# Nanobody design against a putative TetR family regulator

The target was a putative TetR family transcriptional regulator from Sphingomonadaceae: MARIQGLSQREQNKRNMRHAILKAARAKFEHAGIADTTMDEIAVAADVSRATLYNYFPSRSDIVAALVERMDDDFIALIYRHCDQPGSTAERIVALFTASARALEADADVTRRLVGISWQGWGGDIGVSRISRLMDAFVRLLGGPHGADDVRKDVDVRLIAEMLVSVYVGVIHNWYSADAYPLEKRLAAAGRVIAESVLAR

The starting binder was a 113-residue nanobody (VHH): EVQLVESGGGVVQPGGSLRLSCVASRIILDLSVMAWYRQTPGNQRDWLATIGSYWYIEYADSVKGRFTVSRDNAKNTVYLQMNSLRPEDTALYYCRDLFNGYWGQGTLVTVSS

Co-folded model of the target and the binder:
């Protein structure tokens, strides 16, 4: 009995076109900024008609939302990579915070601009969904090896995850907001401090 | 059914290079987060590198500077370029779809003088 269905050629073509549009839009936003990039310029850069572009994305705001979603997918992937690491839950939290800083700083000019785009979608209904997705990823990290023994039981795990999201996102935002922010040192230190609040007594 | 197929393994001298490929069937990799692992007999699989769908690239310290992960979405393929190979890099190399948990079958790399 087959469990996995492959995408039809038409569905694959739609995903490829959507990807091409997002890639072109990202490049335009990085070069000229969101406010100074028009839908027509994106259509030209993606080599699609204006009608085709609007069929995929009704507005520039819809394109920004889609880019933010892909940005968040990669943050969630980074968290997932650390969920199954051996060692204590505190060690996994510190390792995640450190690795996140290193990944962002590895191409800081690019990633700082992407974080800036991402931050525009933090409020409102989109922001609530983004927080929930990140919280779910941190809940998974808290349930990794030794979590049953070393994570406190007197606090709802979803509240703990929310605290982790808040510290994680907040420190990254501080890095985005400042030119010479020592992200690895600050994020690793924040990770060590918050990890102590997670531990069973 | 989704399959991940690694290729490009072989025998190479110390200091040499190999390029591994991971081709997916029946899914589009451009939305996937892909990772490379390796395994020696009797040991757990060791994580080497991850490539996200957008901005995320990460390497294990043991391979940073020597290995490079990349993707070609048109070919539905992820690559691992391995340079400055050492005898301790001898292993079975796997690709993995991190979100969905799929593993490839593995491709053998042997580094020997």
């Amino acid at each position: 009995m087959a469990r996995i269905q492959g995408l039809s050629q038409r569905e694959q073509n739609k995903r490829n076109m959507r990807h091409a549009i997002l890639k072109a839009a990202r490049a335009k936003f990085e070069h000229a900024g969101i406010a100074d990039t028009t839908m027509d310029e994106i259509a030209v850069a993606a080599d699609v008609s204006r009608a085709t572009l609007y069929n995929y994305f009704p507005s520039r705001s819809d394109i920004v939302a889609a880019l933010v979603e892909r940005m968040d997918d990669d943050f969630i992937a980074l968290i997932y990579r650390h969920c199954d690491q051996p060692g204590s839950t505190a060690e996994r939290i510190v390792a995640l915070f450190t690795a996140s800083a290193r990944a962002l700083e590895a191409d800081a000019d690019v990633t700082r601009r992407l974080v800036g785009i991402s931050w525009q979608g933090w409020g409102g209904d989109i922001g609530v969904s983004r927080i929930s997705r990140l919280m779910d990823a941190f809940v998974r990290l808290l349930g990794g090896p030794h979590g049953a023994d070393d994570v406190r039981k007197d606090v709802d795990v979803r509240l703990i995850a929310e605290m982790l999201v808040s510290v994680y996102v907040g420190v990254i935002h501080n890095w985005y907001s400042a030119d010479a922010y020592p992200l690895e040192k600050r994020l690793a230190a924040a990770g060590r401090v918050i990890a102590e609040s997670v531990l069973a007594r | 059914e989704v399959q991940l197929v690694e290729s490009g393994g072989g025998v190479v001298q110390p200091g040499g290079s190999l390029r591994l490929s991971c081709v997916a069937s029946r899914i589009i990799l451009d939305l996937s987060v892909m990772a490379w692992y390796r395994q020696t007999p009797g040991n757990q699989r060791d994580w080497l590198a991850t490539i996200g769908s957008y901005w995320y690239i990460e390497y294990a310290d043991s391979v940073k500077g020597r290995f490079t992960v990349s993707r070609d979405n048109a070919k539905n393929t992820v690559y691992l370029q391995m340079n400055s190979l050492r005898p301790e890099d001898t292993a079975l190399y796997y690709c993995r779809d991190l979100f969905n948990g799929y593993w490839g079958q593995g491709t053998l790399v042997t580094v020997s003088s």

The starting site was helical. The binder's CDR2 hydrogen-bonded to target Asp74 and set aromatic side chains against the hydrophobic surface around Met71, while CDR3 lay against Ile76, Ala77 and Tyr80.

All structures and outcomes here came from computer prediction, and none was measured. Each step was compared with the parent sequence, the best design up to that point. Numbering runs sequentially along each chain rather than following an antibody scheme. Changed residues belong to the binder, and their contact partners to the target.

## 1. Leu31→Tyr, Trp55→Phe

Leu31 in CDR1 only grazed Arg70. Trp55 in CDR2 hydrogen-bonded to Asp74 and the Met71 backbone, and touched Phe75, Leu78, Ala103, Leu104 and Leu114.

Computed binding went down sharply, and the parent stayed. Tyr31 reached Arg15 and His19, but Phe55 lost the Met71 hydrogen bond, Leu78, Ala103 and Leu114. Either change could have been responsible.

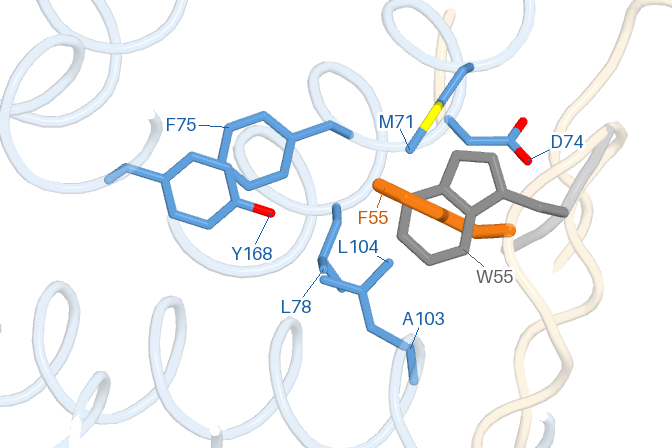
Trp55→Phe near Met71, Asp74 and Phe75, with the old side chain gray, the new one orange and target residues blue. In every panel, a dashed line is a polar contact in that particular model; a bond that most other predictions lack is treated as absent in the text.

## 2. Gly52→Ser, Glu58→Val, Phe99→Trp

In CDR2, Gly52 skimmed Asp74 and Glu58 formed a salt bridge with Arg81. Phe99 in CDR3 rested on Ile76, Ala77 and Tyr80.

The variant scored far below the parent and was dropped. It could not be placed reliably on the target. Valine cannot form the salt bridge, which may have contributed.

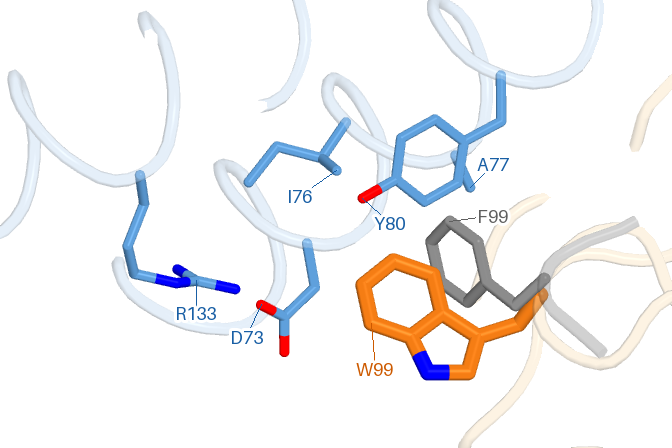
Phe99→Trp beside Ile76, Ala77 and Tyr80.

## 3. Ser53→Leu, Tyr54→Ala

Ser53 in CDR2 hydrogen-bonded to Asp74 through both side chain and backbone. Tyr54 touched target Arg26, Leu67, Arg70, Met71 and Leu114.

The pair was predicted to be beneficial and entered the parent sequence. Leu53 lay against Arg70 and Asp73, while the Ala54 backbone gained a hydrogen bond to target Arg26. Both kept their backbone bonds to Asp74. Added packing or a better-seated loop may have outweighed the lost ring.

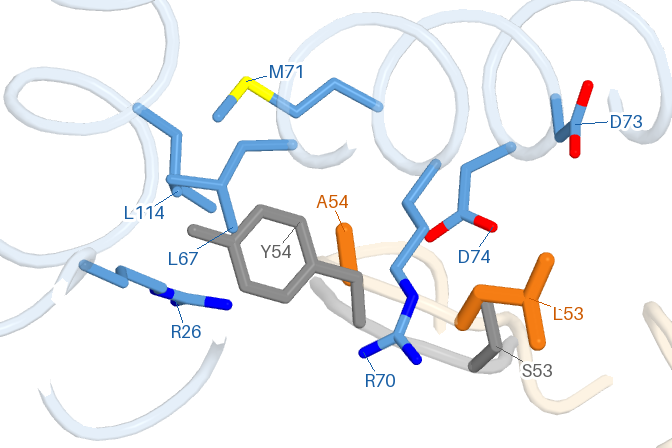
Ser53→Leu and Tyr54→Ala with target Arg26, Arg70 and Asp74.

## 4. Arg26→Gln, Trp55→Val, Glu58→Asp

Binder Arg26 in CDR1 brushed Gln5, Trp55 occupied the patch around Met71, and Glu58 paired with Arg81.

This combination was predicted to be strongly deleterious and was discarded. No dependable binding geometry emerged. Valine may have been too small for the patch, or aspartate too short for the salt bridge.

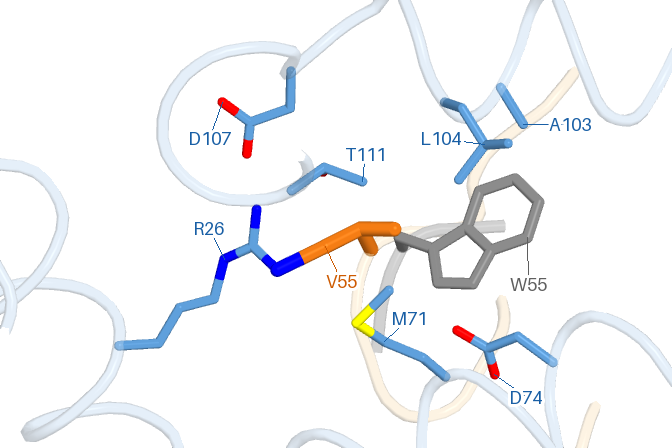
Trp55→Val near Met71, Ala103 and Leu104.

## 5. Ala54→Val, Trp55→Tyr

Ala54 touched Arg70 and Met71 and bonded to target Arg26. Trp55 reached from Met71 to Phe75, Leu78 and Thr111.

Computed binding hardly moved, so the parent remained. Val54 lost the Arg26 bond. Tyr55 lost the Met71 hydrogen bond but still touched Met71, Asp74, Ala103 and Leu104, apparently enough coverage here.

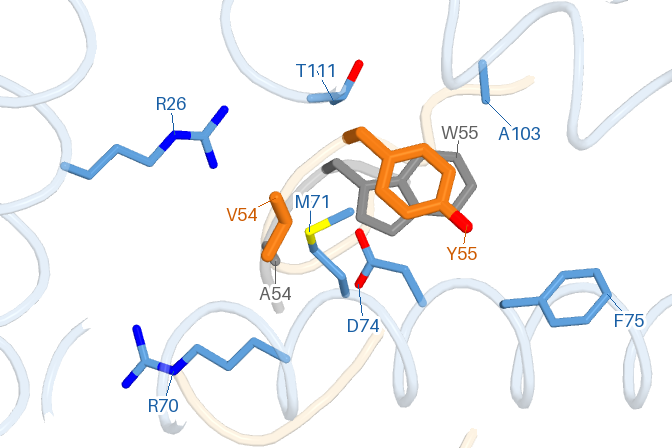
Ala54→Val and Trp55→Tyr around Arg70, Met71 and Asp74.

## 6. Leu53→Phe, Phe99→Tyr

Leu53 leaned on Arg70 and Asp73, and Phe99 on Ile76 and Tyr80.

The result scored below the parent and was set aside. Tyr99 kept the same partners, whereas Phe53 lost Asp73 and neighboring Ala54 lost Arg70. A rigid ring at 53 may have unsettled the loop, although that change was not tested alone.

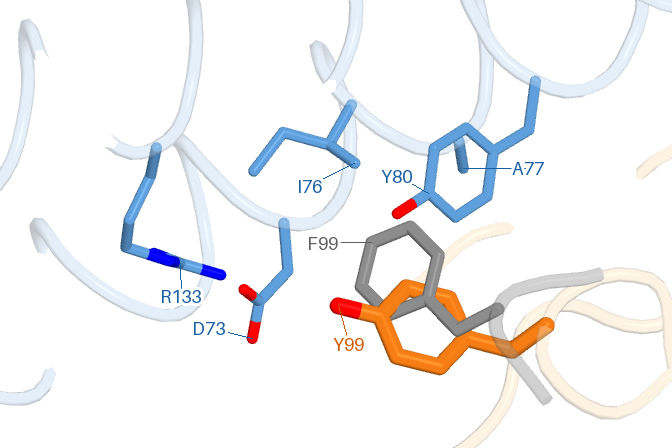
Phe99→Tyr next to Ile76 and Tyr80.

## 7. Leu29→Tyr, Gly52→Asn, Tyr56→Trp

Leu29 in CDR1 had marginal contact with Arg15, as did Gly52 with Asp74. Tyr56 in CDR2 touched Asp74, Leu78 and Ala103.

Computed binding fell steeply, and the changes were rejected. The model found no convincing complex. Every replacement added bulk, so crowding was plausible.

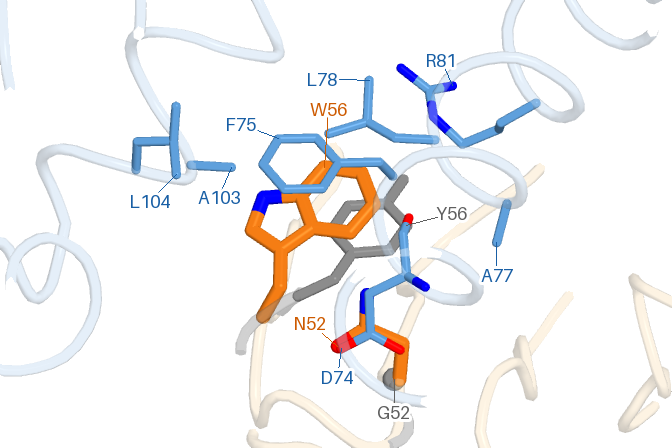
Tyr56→Trp and Gly52→Asn, overlaid on the earlier design's pose, near Asp74, Leu78 and Ala103.

## 8. Leu31→Asp

Leu31 had no lasting contact with the target.

With aspartate there, computed binding went up, and the change was kept. Asp31 formed salt bridges with Arg15 and Arg70 and a hydrogen bond to His19. Nearby CDR1 residues also gained contacts with Ile4 and Gln5. The carboxylate probably suited these basic surroundings, where leucine had offered no charge.

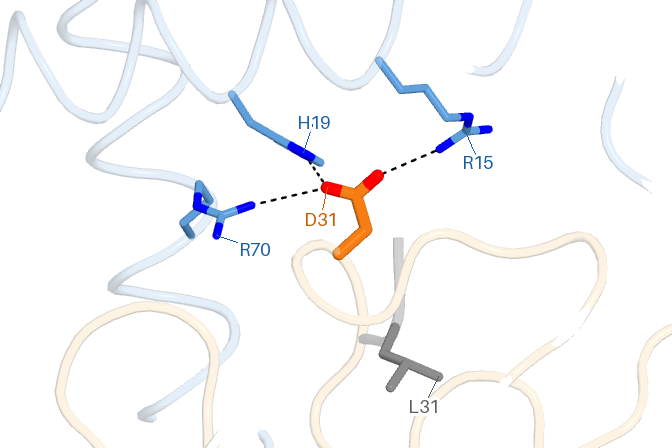
Leu31→Asp among Arg15, His19 and Arg70, with the old binder overlaid on the new pose.

## 9. Ile28→Ser, Asp30→Ser, Tyr56→Leu

In CDR1, Ile28 touched Ile4, Leu7, Arg15 and His19, and Asp30 formed a salt bridge with Arg70. Tyr56 covered Asp74, Ala77 and Leu78.

The variant scored above the parent and replaced it. Ser28 hydrogen-bonded to Gln12 and Ser30 to Asn16, while Leu56 retained Asp74 and Leu78. Binder Arg96 gained a salt bridge with Asp84, and Asp31 lost its His19 bond. Small hydroxyl groups may have suited this polar helix, but no single change could be credited.

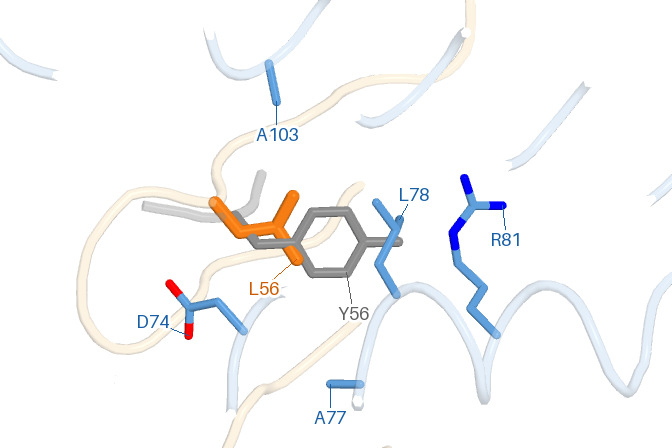
Tyr56→Leu beside Asp74, Ala77 and Leu78.

## 10. Trp55→Tyr

Trp55 bonded to the Met71 backbone and touched Asp74, Phe75, Ser100, Ala103 and Leu104.

The change was predicted to be neutral and was not adopted. Tyr55 gave up that bond, Phe75 and Ser100. As in step 5, an aromatic ring over the rest of the patch seemed sufficient.

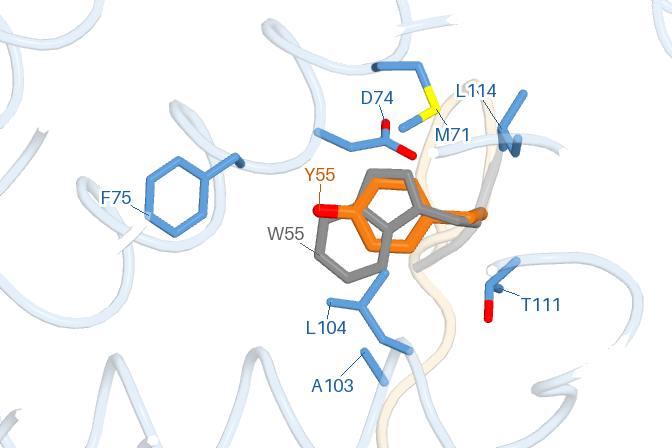
Trp55→Tyr near Met71, Phe75 and Leu104.

## 11. Phe99→Tyr

Phe99 sat against Asp73, Ile76 and Tyr80.

Tyrosine scored level with the parent, which stayed. It lost Asp73 but hydrogen-bonded to Arg133, perhaps an even trade. This pointed toward Phe53 as the liability in step 6, although the parent had since changed.

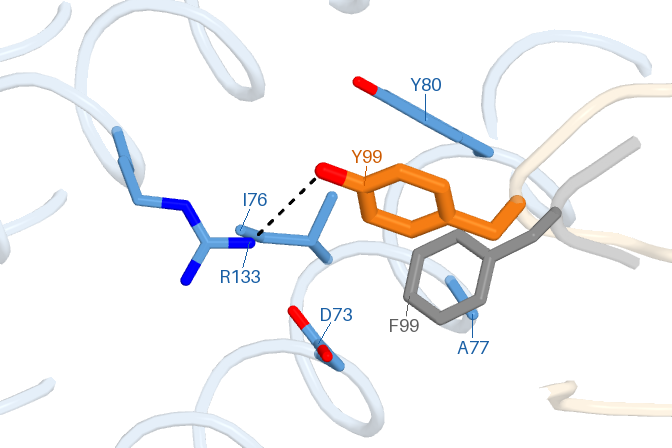
Phe99→Tyr with Ile76, Tyr80 and Arg133.

## 12. Ser28→Asn, Gly52→Arg, Leu56→Asp

Ser28 bonded to Gln12, Gly52 lay just within reach of Asp74, and Leu56 touched Asp74 and Leu78.

The variant scored far below the parent and was abandoned. Its placement on the target was uncertain. Asp56 may have been repelled by Asp74, or Arg52 may have lacked room.

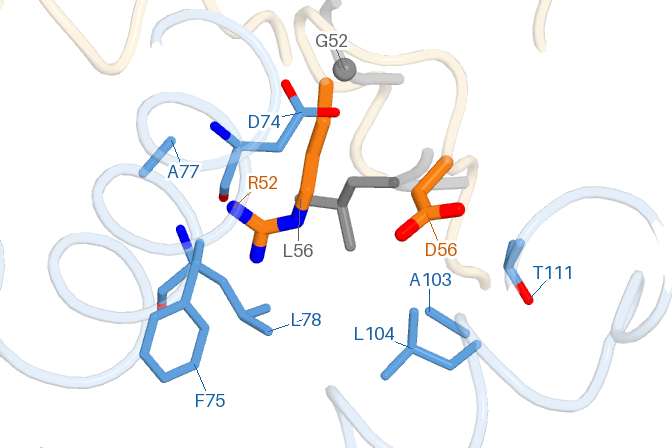
Leu56→Asp and Gly52→Arg, overlaid on the earlier design's pose, near Asp74 and Leu78.

## 13. Ile27→Thr, Ser30→Val, Ala54→Ser

Ile27 in CDR1 lightly touched Leu7 and Gln12. Ser30 bonded to Asn16 and Arg70, and Ala54 to target Arg26 and Asp74.

Computed binding held steady, leaving the parent in place. Thr27 remained peripheral, and Val30 exchanged the Asn16 bond for contact with Arg15. Positions 30 and 54 kept their backbone hydrogen bonds, which may explain the tolerance.

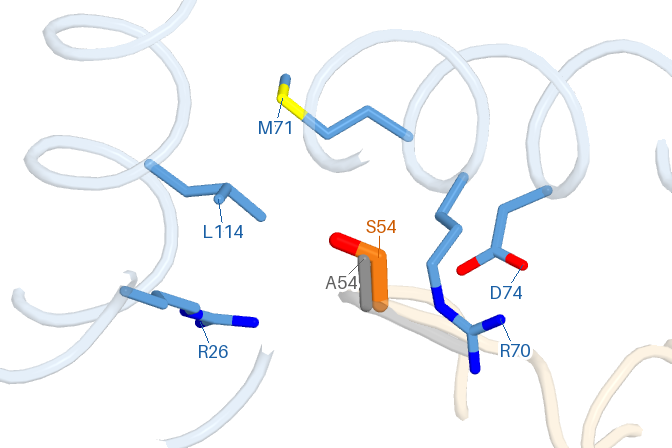
Ala54→Ser with target Arg26, Met71 and Asp74.

## 14. Arg26→Phe, Ala54→Ile

Binder Arg26 touched Gly6 and shared a backbone hydrogen bond with Leu7. Ala54 sat against Arg70 and Met71.

The pair was predicted to be neutral and was not retained. Phe26 lost the Leu7 bond but spread over Ile4, Gln5 and Gly6. Ile54 reached Leu114 but lost the bond to target Arg26. Gains and losses possibly canceled.

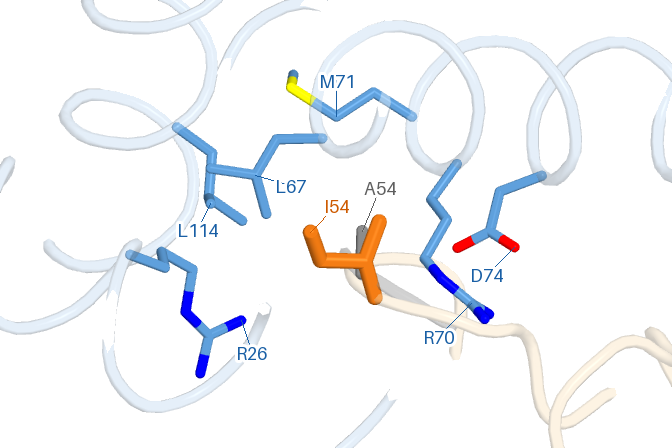
Ala54→Ile near target Arg26, Met71 and Leu114.

## 15. Ser28→Leu

Ser28 hydrogen-bonded to Gln12 and touched Arg15.

Leucine left computed binding essentially unchanged, and serine stayed. Leu28 touched Ile4, Leu7 and Arg15, while binder Ser30 lost its Asn16 bond. Hydrophobic contact apparently made up for the polar bonds.

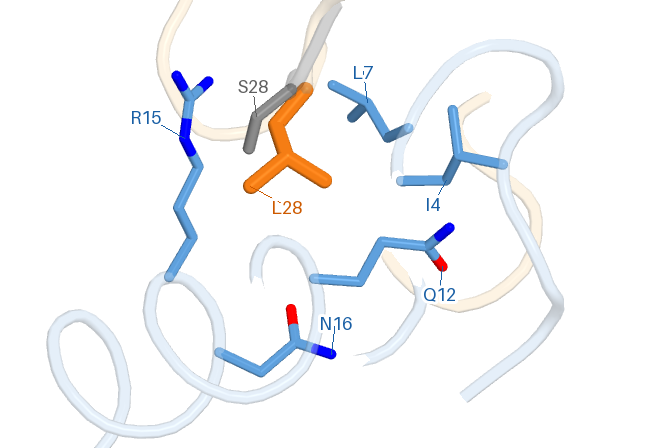
Ser28→Leu among Ile4, Leu7, Gln12 and Arg15.

## 16. Ala54→Ile

Ala54 touched Arg70 and Met71, with backbone bonds to target Arg26 and Asp74.

The variant scored on a par with the parent, which was retained. Ile54 kept those bonds and extended to Leu67 and Leu114. The contacts did not explain why this brought no gain.

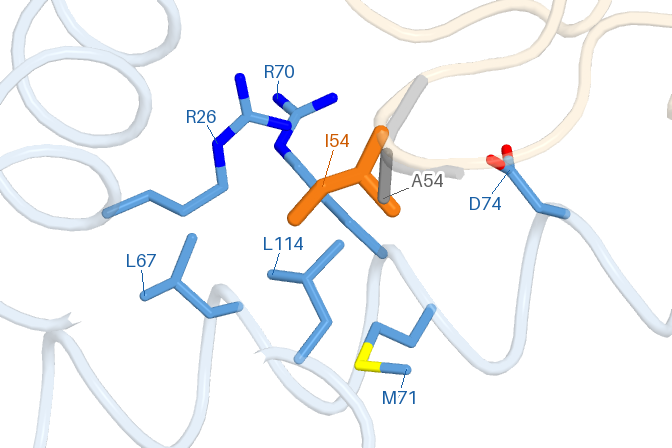
Ala54→Ile beside Leu67, Met71 and Leu114.

## 17. Leu53→Val, Phe99→Trp

Leu53 rested on Arg70 and bonded to Asp74. Phe99 touched Asp73, Ile76 and Tyr80.

These changes were predicted to be neutral and were not carried forward. Val53 added a backbone bond to Arg70, and Trp99 kept the same partners. Tryptophan thus seemed an unlikely sole cause of the drop in step 2.

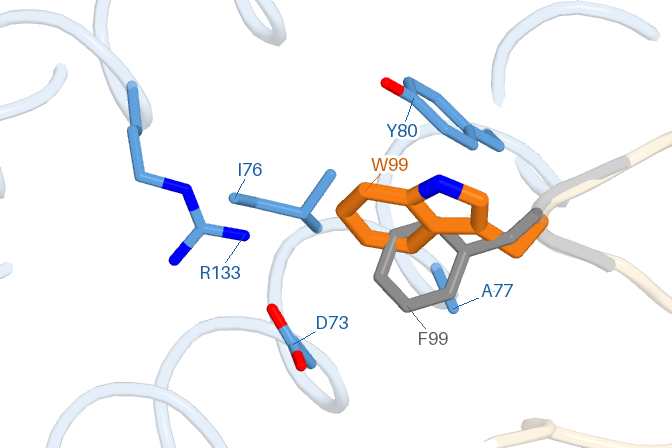
Phe99→Trp against Asp73, Ile76 and Tyr80.

## The final design

The best design came from step 9 and carried Ile28→Ser, Asp30→Ser, Leu31→Asp, Ser53→Leu, Tyr54→Ala and Tyr56→Leu. It scored far above the start, with a confidently predicted interface.

Its sequence was: EVQLVESGGGVVQPGGSLRLSCVASRISLSDSVMAWYRQTPGNQRDWLATIGLAWLIEYADSVKGRFTVSRDNAKNTVYLQMNSLRPEDTALYYCRDLFNGYWGQGTLVTVSS

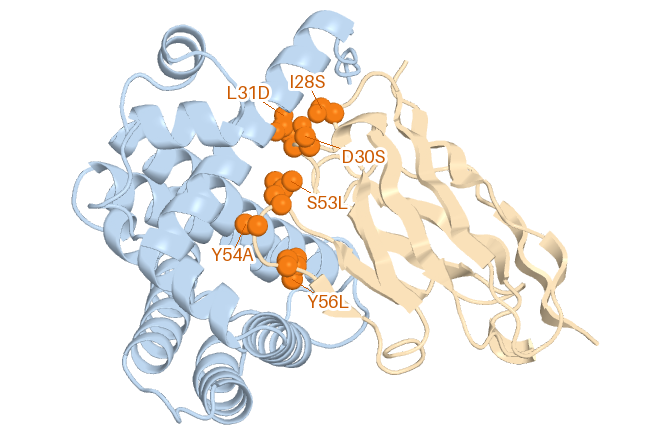
The final complex, with the target pale blue, the binder pale orange and side chains that differ from the start as orange spheres.

## What the target wants from a binder

The predictions favored a CDR2 whose backbone at positions 53 to 56 hydrogen-bonded to target Asp74. Binder position 55 suited tryptophan or tyrosine over Met71, Ala103 and Leu104. Position 53 suited leucine or valine, 54 accepted small or aliphatic residues, and leucine served at 56.

In CDR1, Asp31 between target Arg15 and Arg70 was the only change to raise computed binding on its own. Positions 28 and 30 accepted serine or aliphatic side chains. In CDR3, phenylalanine, tyrosine and tryptophan all fitted at 99, against target Ile76 and Tyr80.

The predictions argued for keeping Gly52 and the salt bridge from Glu58 to target Arg81. They also argued for avoiding phenylalanine at 53, phenylalanine or valine at 55, and tryptophan or aspartate at 56. These cautions remained tentative, because each came from variants with several changes.